Nanobody mutations against the RCK domain of TrkA

A mostly helical surface that mixes hydrophobic and charged side chains poses a chemical problem: a binder has to cover the greasy parts without stranding polar groups away from water. The site considered here was such a surface, on the N-terminal RCK domain of the Trk system potassium uptake protein TrkA from Halomonas elongata. All structures and binding effects were computed, not measured, and may be mistaken.

Target sequence: FRRVVIVGGGNIGERLAEHLEHSHQVKIVEHNLERCTQLSERLDRTVVLHGSATSKRLLEEENIEDCDIFCALTNDDEVNIMSSMLAKRMGAKKVLTLINNAAYVDLVQGGEIDIAI

Starting nanobody: EVQLVESGGGLVQPGGSLRLSCAASGFKIDVLAMGWFRQAPGQEREFVALISSDGDSTDYSDSAKGRFTISRDNAKNTVYLQMNSLKPEDTGVYFCAARLSSAYDRDSDDYLYWGQGTQVTVSS

This is the structural model for those sequences.
């Protein structure tokens, strides 16, 4: 379990990357360029990617098929679900998805996502 | 398990009507936008119609406007396509698809789940 991709560079994503970046190969996908800059200054080894986590092209370019753990941790449930579904279909081994709205729980439990938080 | 199952296809004469149904199982469609696509032999899958999660907004391709009506019954977990004034050009496999409600548009890459399709043949 060496390769970790984190979607969302908010507080949860940054703290997770801080914890893992010295023992794992960590990438964060963040859509906000200013936040990307802050993350690059604050994190040591984590690769910060500016882009949309729902972009199939971005995920393909980053070799998500080799990803051991994919964590969707934005504040937007739909982004989290969509990026998780794409990552799983592309071959990510384990997908963890933050879901705040209970209405989406049935969607993910009936689908391809392994774990919802 | 998550499934979308289309039904209601068949053989119909030009000018006829069909009503397609798409029943979802393993999830509820009430938070999702739902769409219909079609594919003729040797052609790319093309957008036909889209309905928002609450049913208040619809979008249609130019070829479907005025002839087809998309609707949904969230209580039955089902989406419909009423097809009137059918033409031979409407022949193809019709697919139901689901997407997140915040995603816009007609692009097939934005849809999470797809049905197996139902054949519609318009011929004299």
């Amino acid at each position: 379990f060496r390769r970790v991709v984190i979607v969302g560079g908010g507080n949860i994503g940054e703290r997770l990357a801080e914890h893992l970046e010295h023992s794992h190969q960590v990438k964060i996908v963040e859509h906000n360029l200013e936040r990307c800059t802050q993350l690059s200054e604050r994190l040591d080894r984590t690769v910060v990617l500016h882009g949309s986590a729902t972009s199939k092209r971005l995920l393909e370019e980053e070799n998500i098929e080799d990803c051991d753990i994919f964590c969707a941790l934005t504040n937007d449930d739909e982004v989290n679900i969509m990026s998780s579904m794409l990552a799983k279909r592309m071959g990510a081994k384990k997908v963890l998805t933050l879901i705040n709205n209970a209405a989406y729980v049935d969607l993910v439990q009936g689908g391809e996502i392994d774990i919802a938080i | 398990e998550v499934q979308l199952v289309e039904s209601g296809g068949g053989l119909v004469q030009p000018g006829g009507s069909l009503r397609l149904s798409c029943a979802a199982s393993g999830f509820k469609i009430d938070v999702l936008a739902m769409g219909w696509f079609r594919q003729a032999p040797g052609q790319e899958r093309e957008f036909v119609a889209l309905i928002s999660s609450d049913g208040d907004s619809t979008d249609y391709s130019d070829s479907a406007k005025g002839r087809f009506t998309i609707s949904r019954d969230n209580a039955k977990n089902t989406v419909y396509l009423q097809m009137n004034s059918l033409k031979p050009e409407d022949t193809g496999v019709y697919f139901c698809a689901a997407r997140l409600s915040s995603a816009y548009d007609r692009d097939s890459d934005d849809y999470l789940y797809w049905g197996q399709g139902t054949q519609v043949t318009v011929s004299s």

Residues were numbered sequentially along each chain, without an antibody numbering scheme.

The first design changed phenylalanine 27 to tyrosine in CDR1 and serine 102 to histidine in CDR3, and was predicted to bind as poorly as the starting nanobody. Neither molecule could be placed reliably on the target, so there were no contacts to compare. The starting sequence remained the current lead.

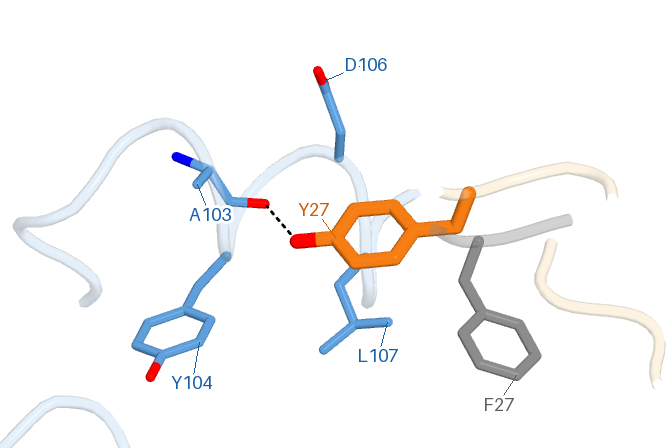
Phenylalanine 27 to tyrosine, with the old side chain gray, the new one orange, and target Ala103, Tyr104, Asp106 and Leu107 blue. Here and below, any dashes link polar atoms that lie close in one sampled model; the description keeps to bonds found in a majority of the models.

Mutating alanine 103 to phenylalanine in CDR3 was predicted to be advantageous. The nanobody now took up a defined position, with the new ring against target Thr54, Glu78, Val79 and Met82. A phenyl ring offers much more nonpolar surface than a methyl group, which probably gave the loop an anchor. This design became the current lead.

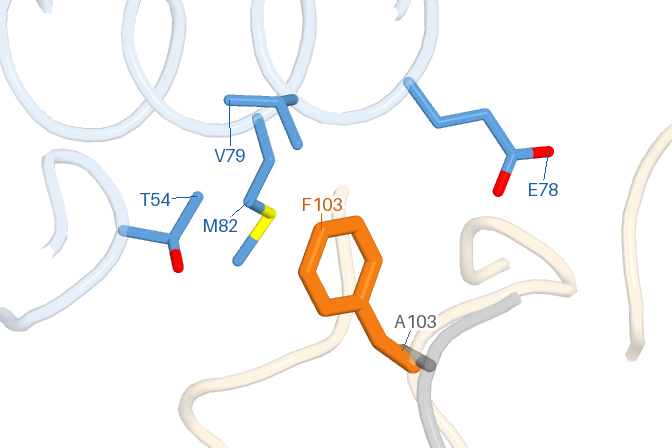
Alanine 103 to phenylalanine, beside target Thr54, Glu78, Val79 and Met82.

With aspartate 110 changed to tyrosine, also in CDR3, predicted affinity was higher. The aspartate had only grazed target Met82, whereas the tyrosine lay against Lys56, Met82 and Leu86 and hydrogen-bonded to the backbone of Thr54 and Lys56. A ring tipped with a hydroxyl seemed to suit this mix of hydrocarbon and exposed backbone. Binder Asp107 also gained a salt bridge to target Lys56, and binder Asp109 a backbone hydrogen bond to target Arg89, although binder Phe103 drew away from target Thr54, Glu78 and Val79. The mutation was kept.

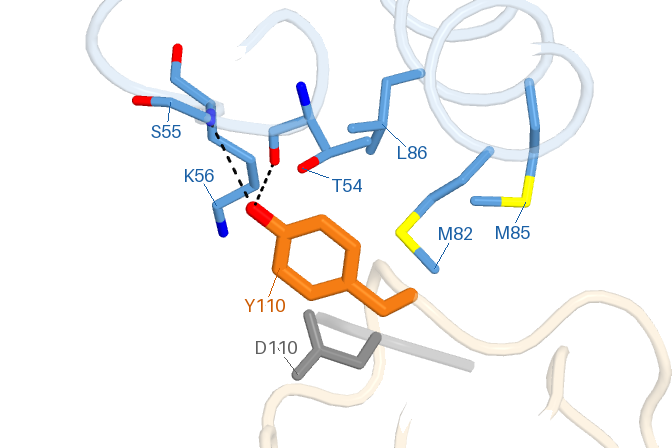
Aspartate 110 to tyrosine, with target residues including Thr54, Lys56, Met82 and Leu86.

Next door, tyrosine 111 to tryptophan was predicted to be tolerated, with no clear gain. Both residues bonded to target Arg89 through their backbone, an interaction that a larger ring would not be expected to improve. Small gains and losses in contact appeared elsewhere, and the current lead retained Tyr111.

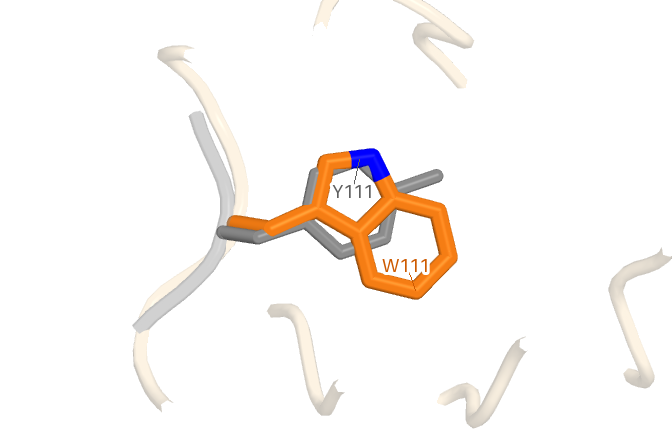
Tyrosine 111 to tryptophan, with no target residue near enough to be drawn.

Shortening leucine 100 to valine in CDR3 left predicted affinity about the same. Valine still touched target Glu78, Ile81 and Met82 but no longer reached the target's Tyr104. New contacts elsewhere, including binder Leu112 against target Ile81, may have made up the difference. The mutation was not carried forward.

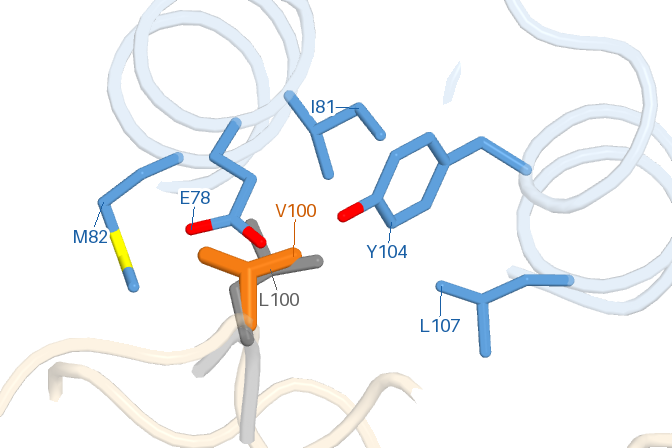
Leucine 100 to valine, among target Glu78, Ile81, Met82, Tyr104 and Leu107.

A design changing aspartate 109 to tryptophan in CDR3 was predicted to bind about as well as the current lead. Tryptophan gave up the salt bridge to target Lys56 but still lay against it, reached Leu86 and Met90, and kept the backbone bond to Arg89. Binder Phe103 regained its earlier contacts, while binder Asp107 lost its salt bridge and Tyr110 its hydrogen bonds. Added packing apparently only offset the lost polar interactions, and Asp109 stayed.

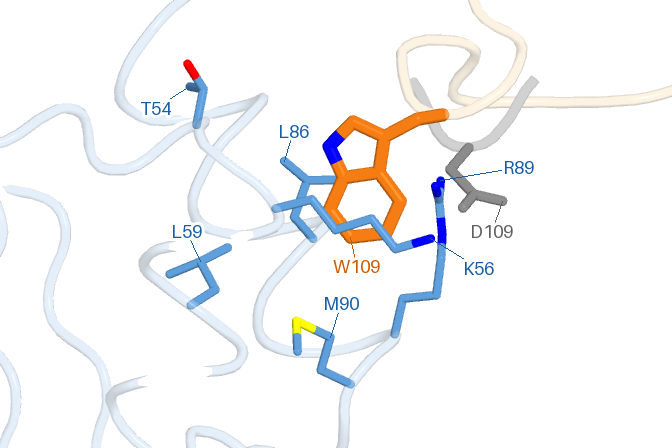
Aspartate 109 to tryptophan, with target residues including Lys56, Leu86, Arg89 and Met90.

Changing the binder's tyrosine 110 to leucine was predicted to be damaging. Leucine touched only target Met82, losing the contacts with Lys56 and Leu86 and the hydrogen bonds to the target backbone. Binder Asp107 and Tyr111 also lost their bonds to target Lys56 and Arg89, respectively. Although binder Phe103 recovered its wider contacts, a shorter aliphatic side chain seemed unable to hold this stretch of CDR3 in place, and it was dropped.

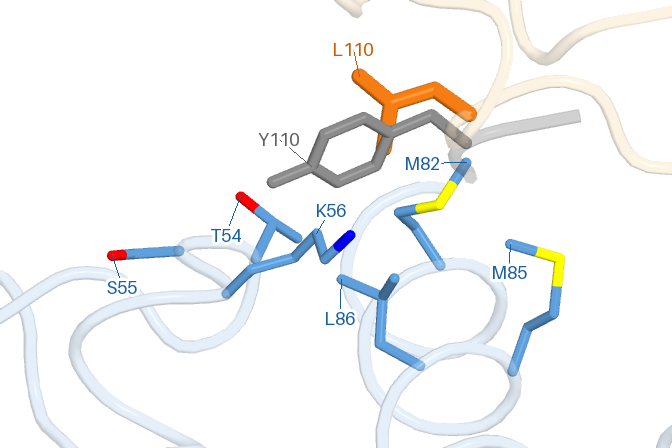
Tyrosine 110 to leucine, near target Thr54, Lys56, Met82 and Leu86.

At the same position, tyrosine 110 to phenylalanine gave lower predicted affinity than the current lead. The ring still met target Lys56, Met82 and Leu86, but without a hydroxyl it could not bond to the backbone of Thr54 or Lys56. Elsewhere, binder Phe103 regained contacts and binder Leu100 lost the target's Tyr104. The simplest reading was that the hydroxyl contributed something that ring packing could not replace. Tyrosine was retained.

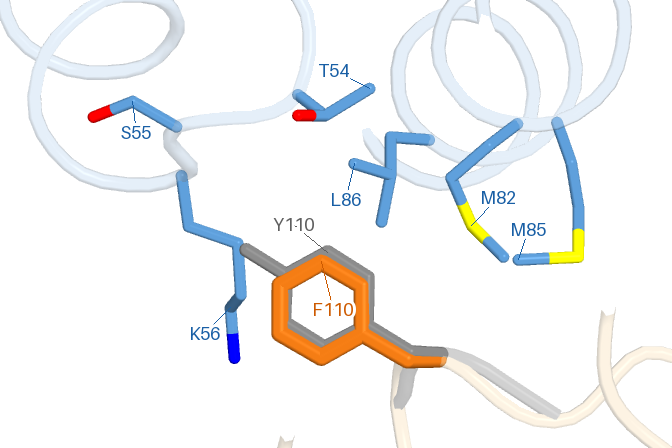
Tyrosine 110 to phenylalanine, near target Thr54, Lys56, Met82 and Leu86.

The next design combined valine 31 to isoleucine in CDR1 with serine 101 to proline and aspartate 105 to threonine in CDR3, and was predicted to bind better. Isoleucine kept valine's contact with target Tyr104 and added target Ala103. Proline traded serine's hydrogen bonds to target Glu78 for packing against it, and may have stiffened the loop. Neither residue at 105 made lasting contact, while binder Phe103 returned to target Thr54, Glu78 and Val79. No single mutation could be credited, and all three entered the current lead.

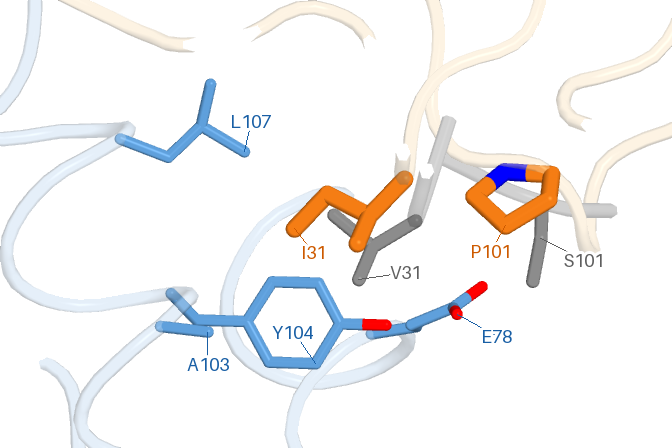
Valine 31 to isoleucine and serine 101 to proline, with target Glu78, Ala103, Tyr104 and Leu107.

Predicted affinity was essentially unchanged on mutating the binder's own tyrosine 104 to tryptophan. Neither ring at this CDR3 position engaged the target consistently, so the extra surface presumably had nothing to cover. Binder Tyr110 lost its bond to the target Lys56 backbone with no evident cost. The mutation was set aside.

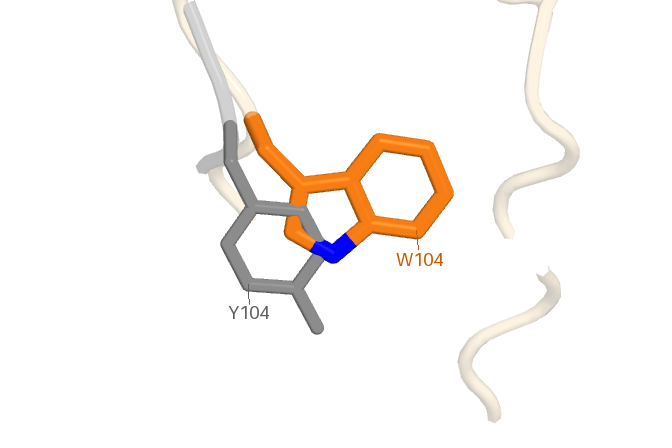
Binder tyrosine 104 to tryptophan, with no target residue within drawing distance.

Serine 102 to arginine in CDR3 was predicted to be damaging. Serine had hydrogen-bonded to target Glu78 through both backbone and side chain. Arginine kept the backbone bond, lay against Glu78 and formed a salt bridge with target Asp76, but the side-chain bond to Glu78 disappeared, as did the packing of binder Asp109 against target Lys56. The new charge pair may not have repaid the lost bond and the cost of ordering a long, flexible side chain. Ser102 stayed.

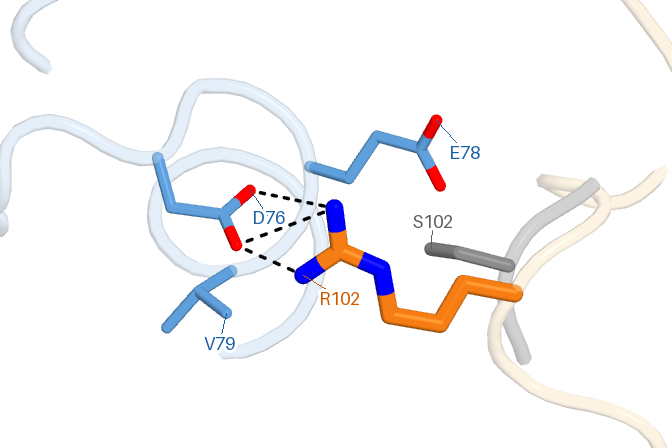
Serine 102 to arginine, beside target Asp76, Glu78 and Val79.

Near the start of CDR3, arginine 99 to isoleucine gave higher predicted affinity. Neither residue held a persistent contact with the target, and the only change elsewhere was the loss of the bond from binder Tyr110 to the target Lys56 backbone. The contacts therefore did not explain the gain. Ile99 became part of the current lead.

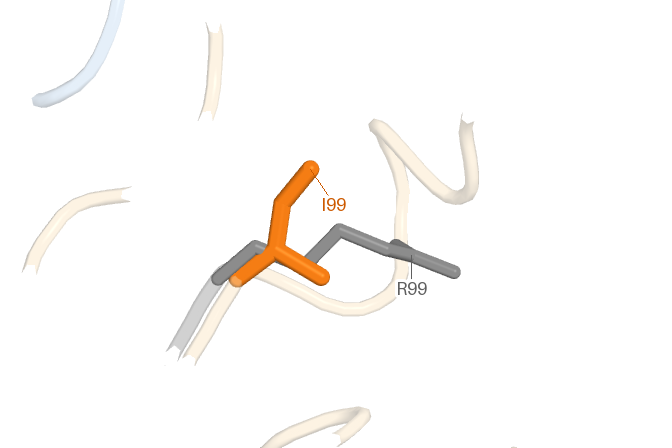
Arginine 99 to isoleucine, with no target residue close enough to appear.

Enlarging phenylalanine 27 to tryptophan in CDR1 was predicted to be tolerated but no better. Phenylalanine had rested on target Leu107, and tryptophan extended over target Ala103 and Asp106 as well, while binder Leu112 picked up target Met82. Covering more of this helix apparently added little, and Phe27 was kept.

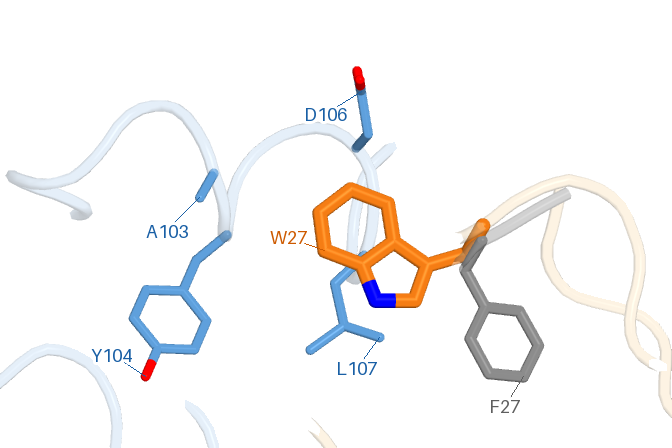
Phenylalanine 27 to tryptophan, alongside target Ala103, Tyr104, Asp106 and Leu107.

The design that changed phenylalanine 103 to valine in CDR3 was predicted to bind worse. Where the ring had spanned target Thr54, Glu78, Val79 and Met82, valine reached only Met82. Binder Tyr110 and Tyr113 gained hydrogen bonds to the target backbone, but these seemingly could not compensate for the uncovered patch. The current lead was unchanged.

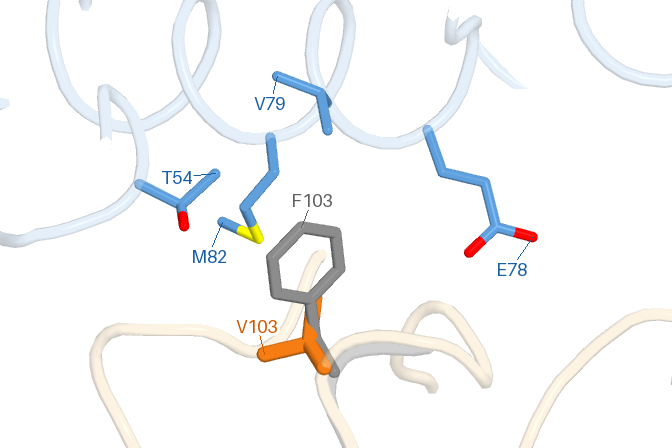
Phenylalanine 103 to valine, with target Thr54, Glu78, Val79 and Met82.

Together, leucine 32 to valine in CDR1 and serine 108 to glutamate in CDR3 were predicted to be advantageous. Valine touched target Leu107 just as leucine had, and position 108 had no stable contact before or after. The gains lay elsewhere: binder Ile31 met target Leu107, and binder Tyr113 settled against target Gly110 and bonded to the backbone of Gly111. The loops may have seated differently, though the effect could not be assigned to either mutation. Both were carried forward.

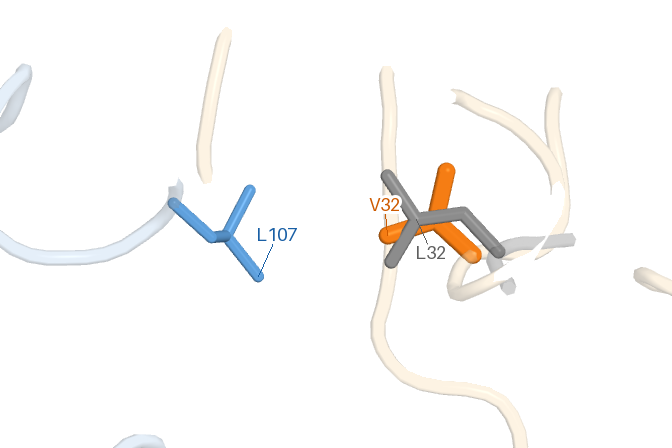
Leucine 32 to valine, next to target Leu107.

Predicted affinity was lower after mutating the binder's phenylalanine 103 to leucine. Like valine, leucine held on to target Met82 but lost Thr54, Glu78 and Val79, and small gains at binder Tyr110 and Leu112 did not rescue it. Hydrophobicity alone thus seemed insufficient, with the reach and flat face of the ring the likely difference. Phe103 was retained.

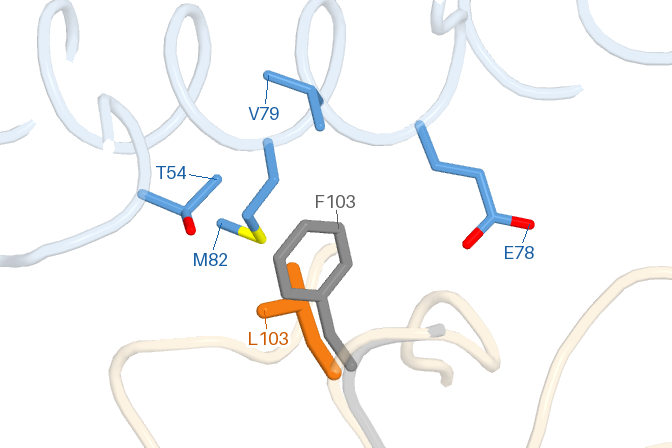
Phenylalanine 103 to leucine, with target Thr54, Glu78, Val79 and Met82.

The best design overall was the one that introduced Val32 and Glu108, on top of Ile31, Ile99, Pro101, Phe103, Thr105 and Tyr110. It was predicted to bind far better than the starting nanobody, with a well-defined modelled interface.

Final sequence: EVQLVESGGGLVQPGGSLRLSCAASGFKIDIVAMGWFRQAPGQEREFVALISSDGDSTDYSDSAKGRFTISRDNAKNTVYLQMNSLKPEDTGVYFCAAILPSFYTRDEDYYLYWGQGTQVTVSS

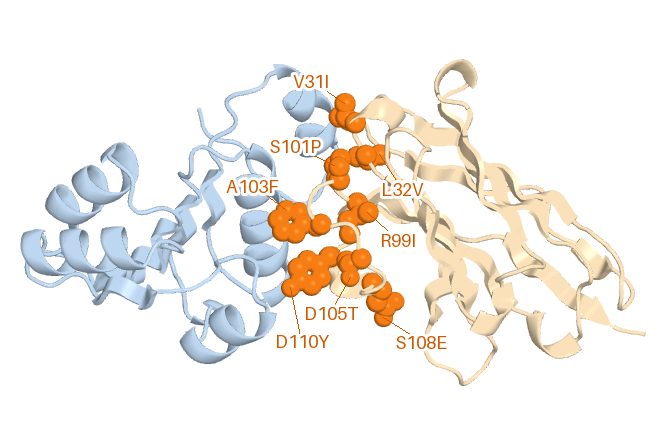
The whole final complex, with the target pale blue, the binder pale orange and the side chains that differ from the start as orange spheres.

Overall, the predictions favored a binder with two aromatic CDR3 residues around target Met82. Position 103 did best with phenylalanine, which also covered target Thr54, Glu78 and Val79. Position 110 did best with tyrosine, whose ring met target Lys56 and Leu86 while its hydroxyl bonded to the Thr54 backbone. Around these, the favored design had a small hydrogen-bonding serine at 102 for target Glu78, aspartates at 107 and 109 for target Lys56, and backbone bonds to target Arg89. Binder Leu100 and Leu112 covered the area around target Ile81, while hydrophobic residues at 27, 31 and 32 joined Tyr113 around target Leu107.

The changes to avoid, according to the predictions, were smaller aliphatic residues at binder position 103, loss of the hydroxyl at 110, and arginine at 102. Extra bulk was not rewarded in itself, since tryptophan at 27, 104, 109 or 111 left predicted affinity about where it had been.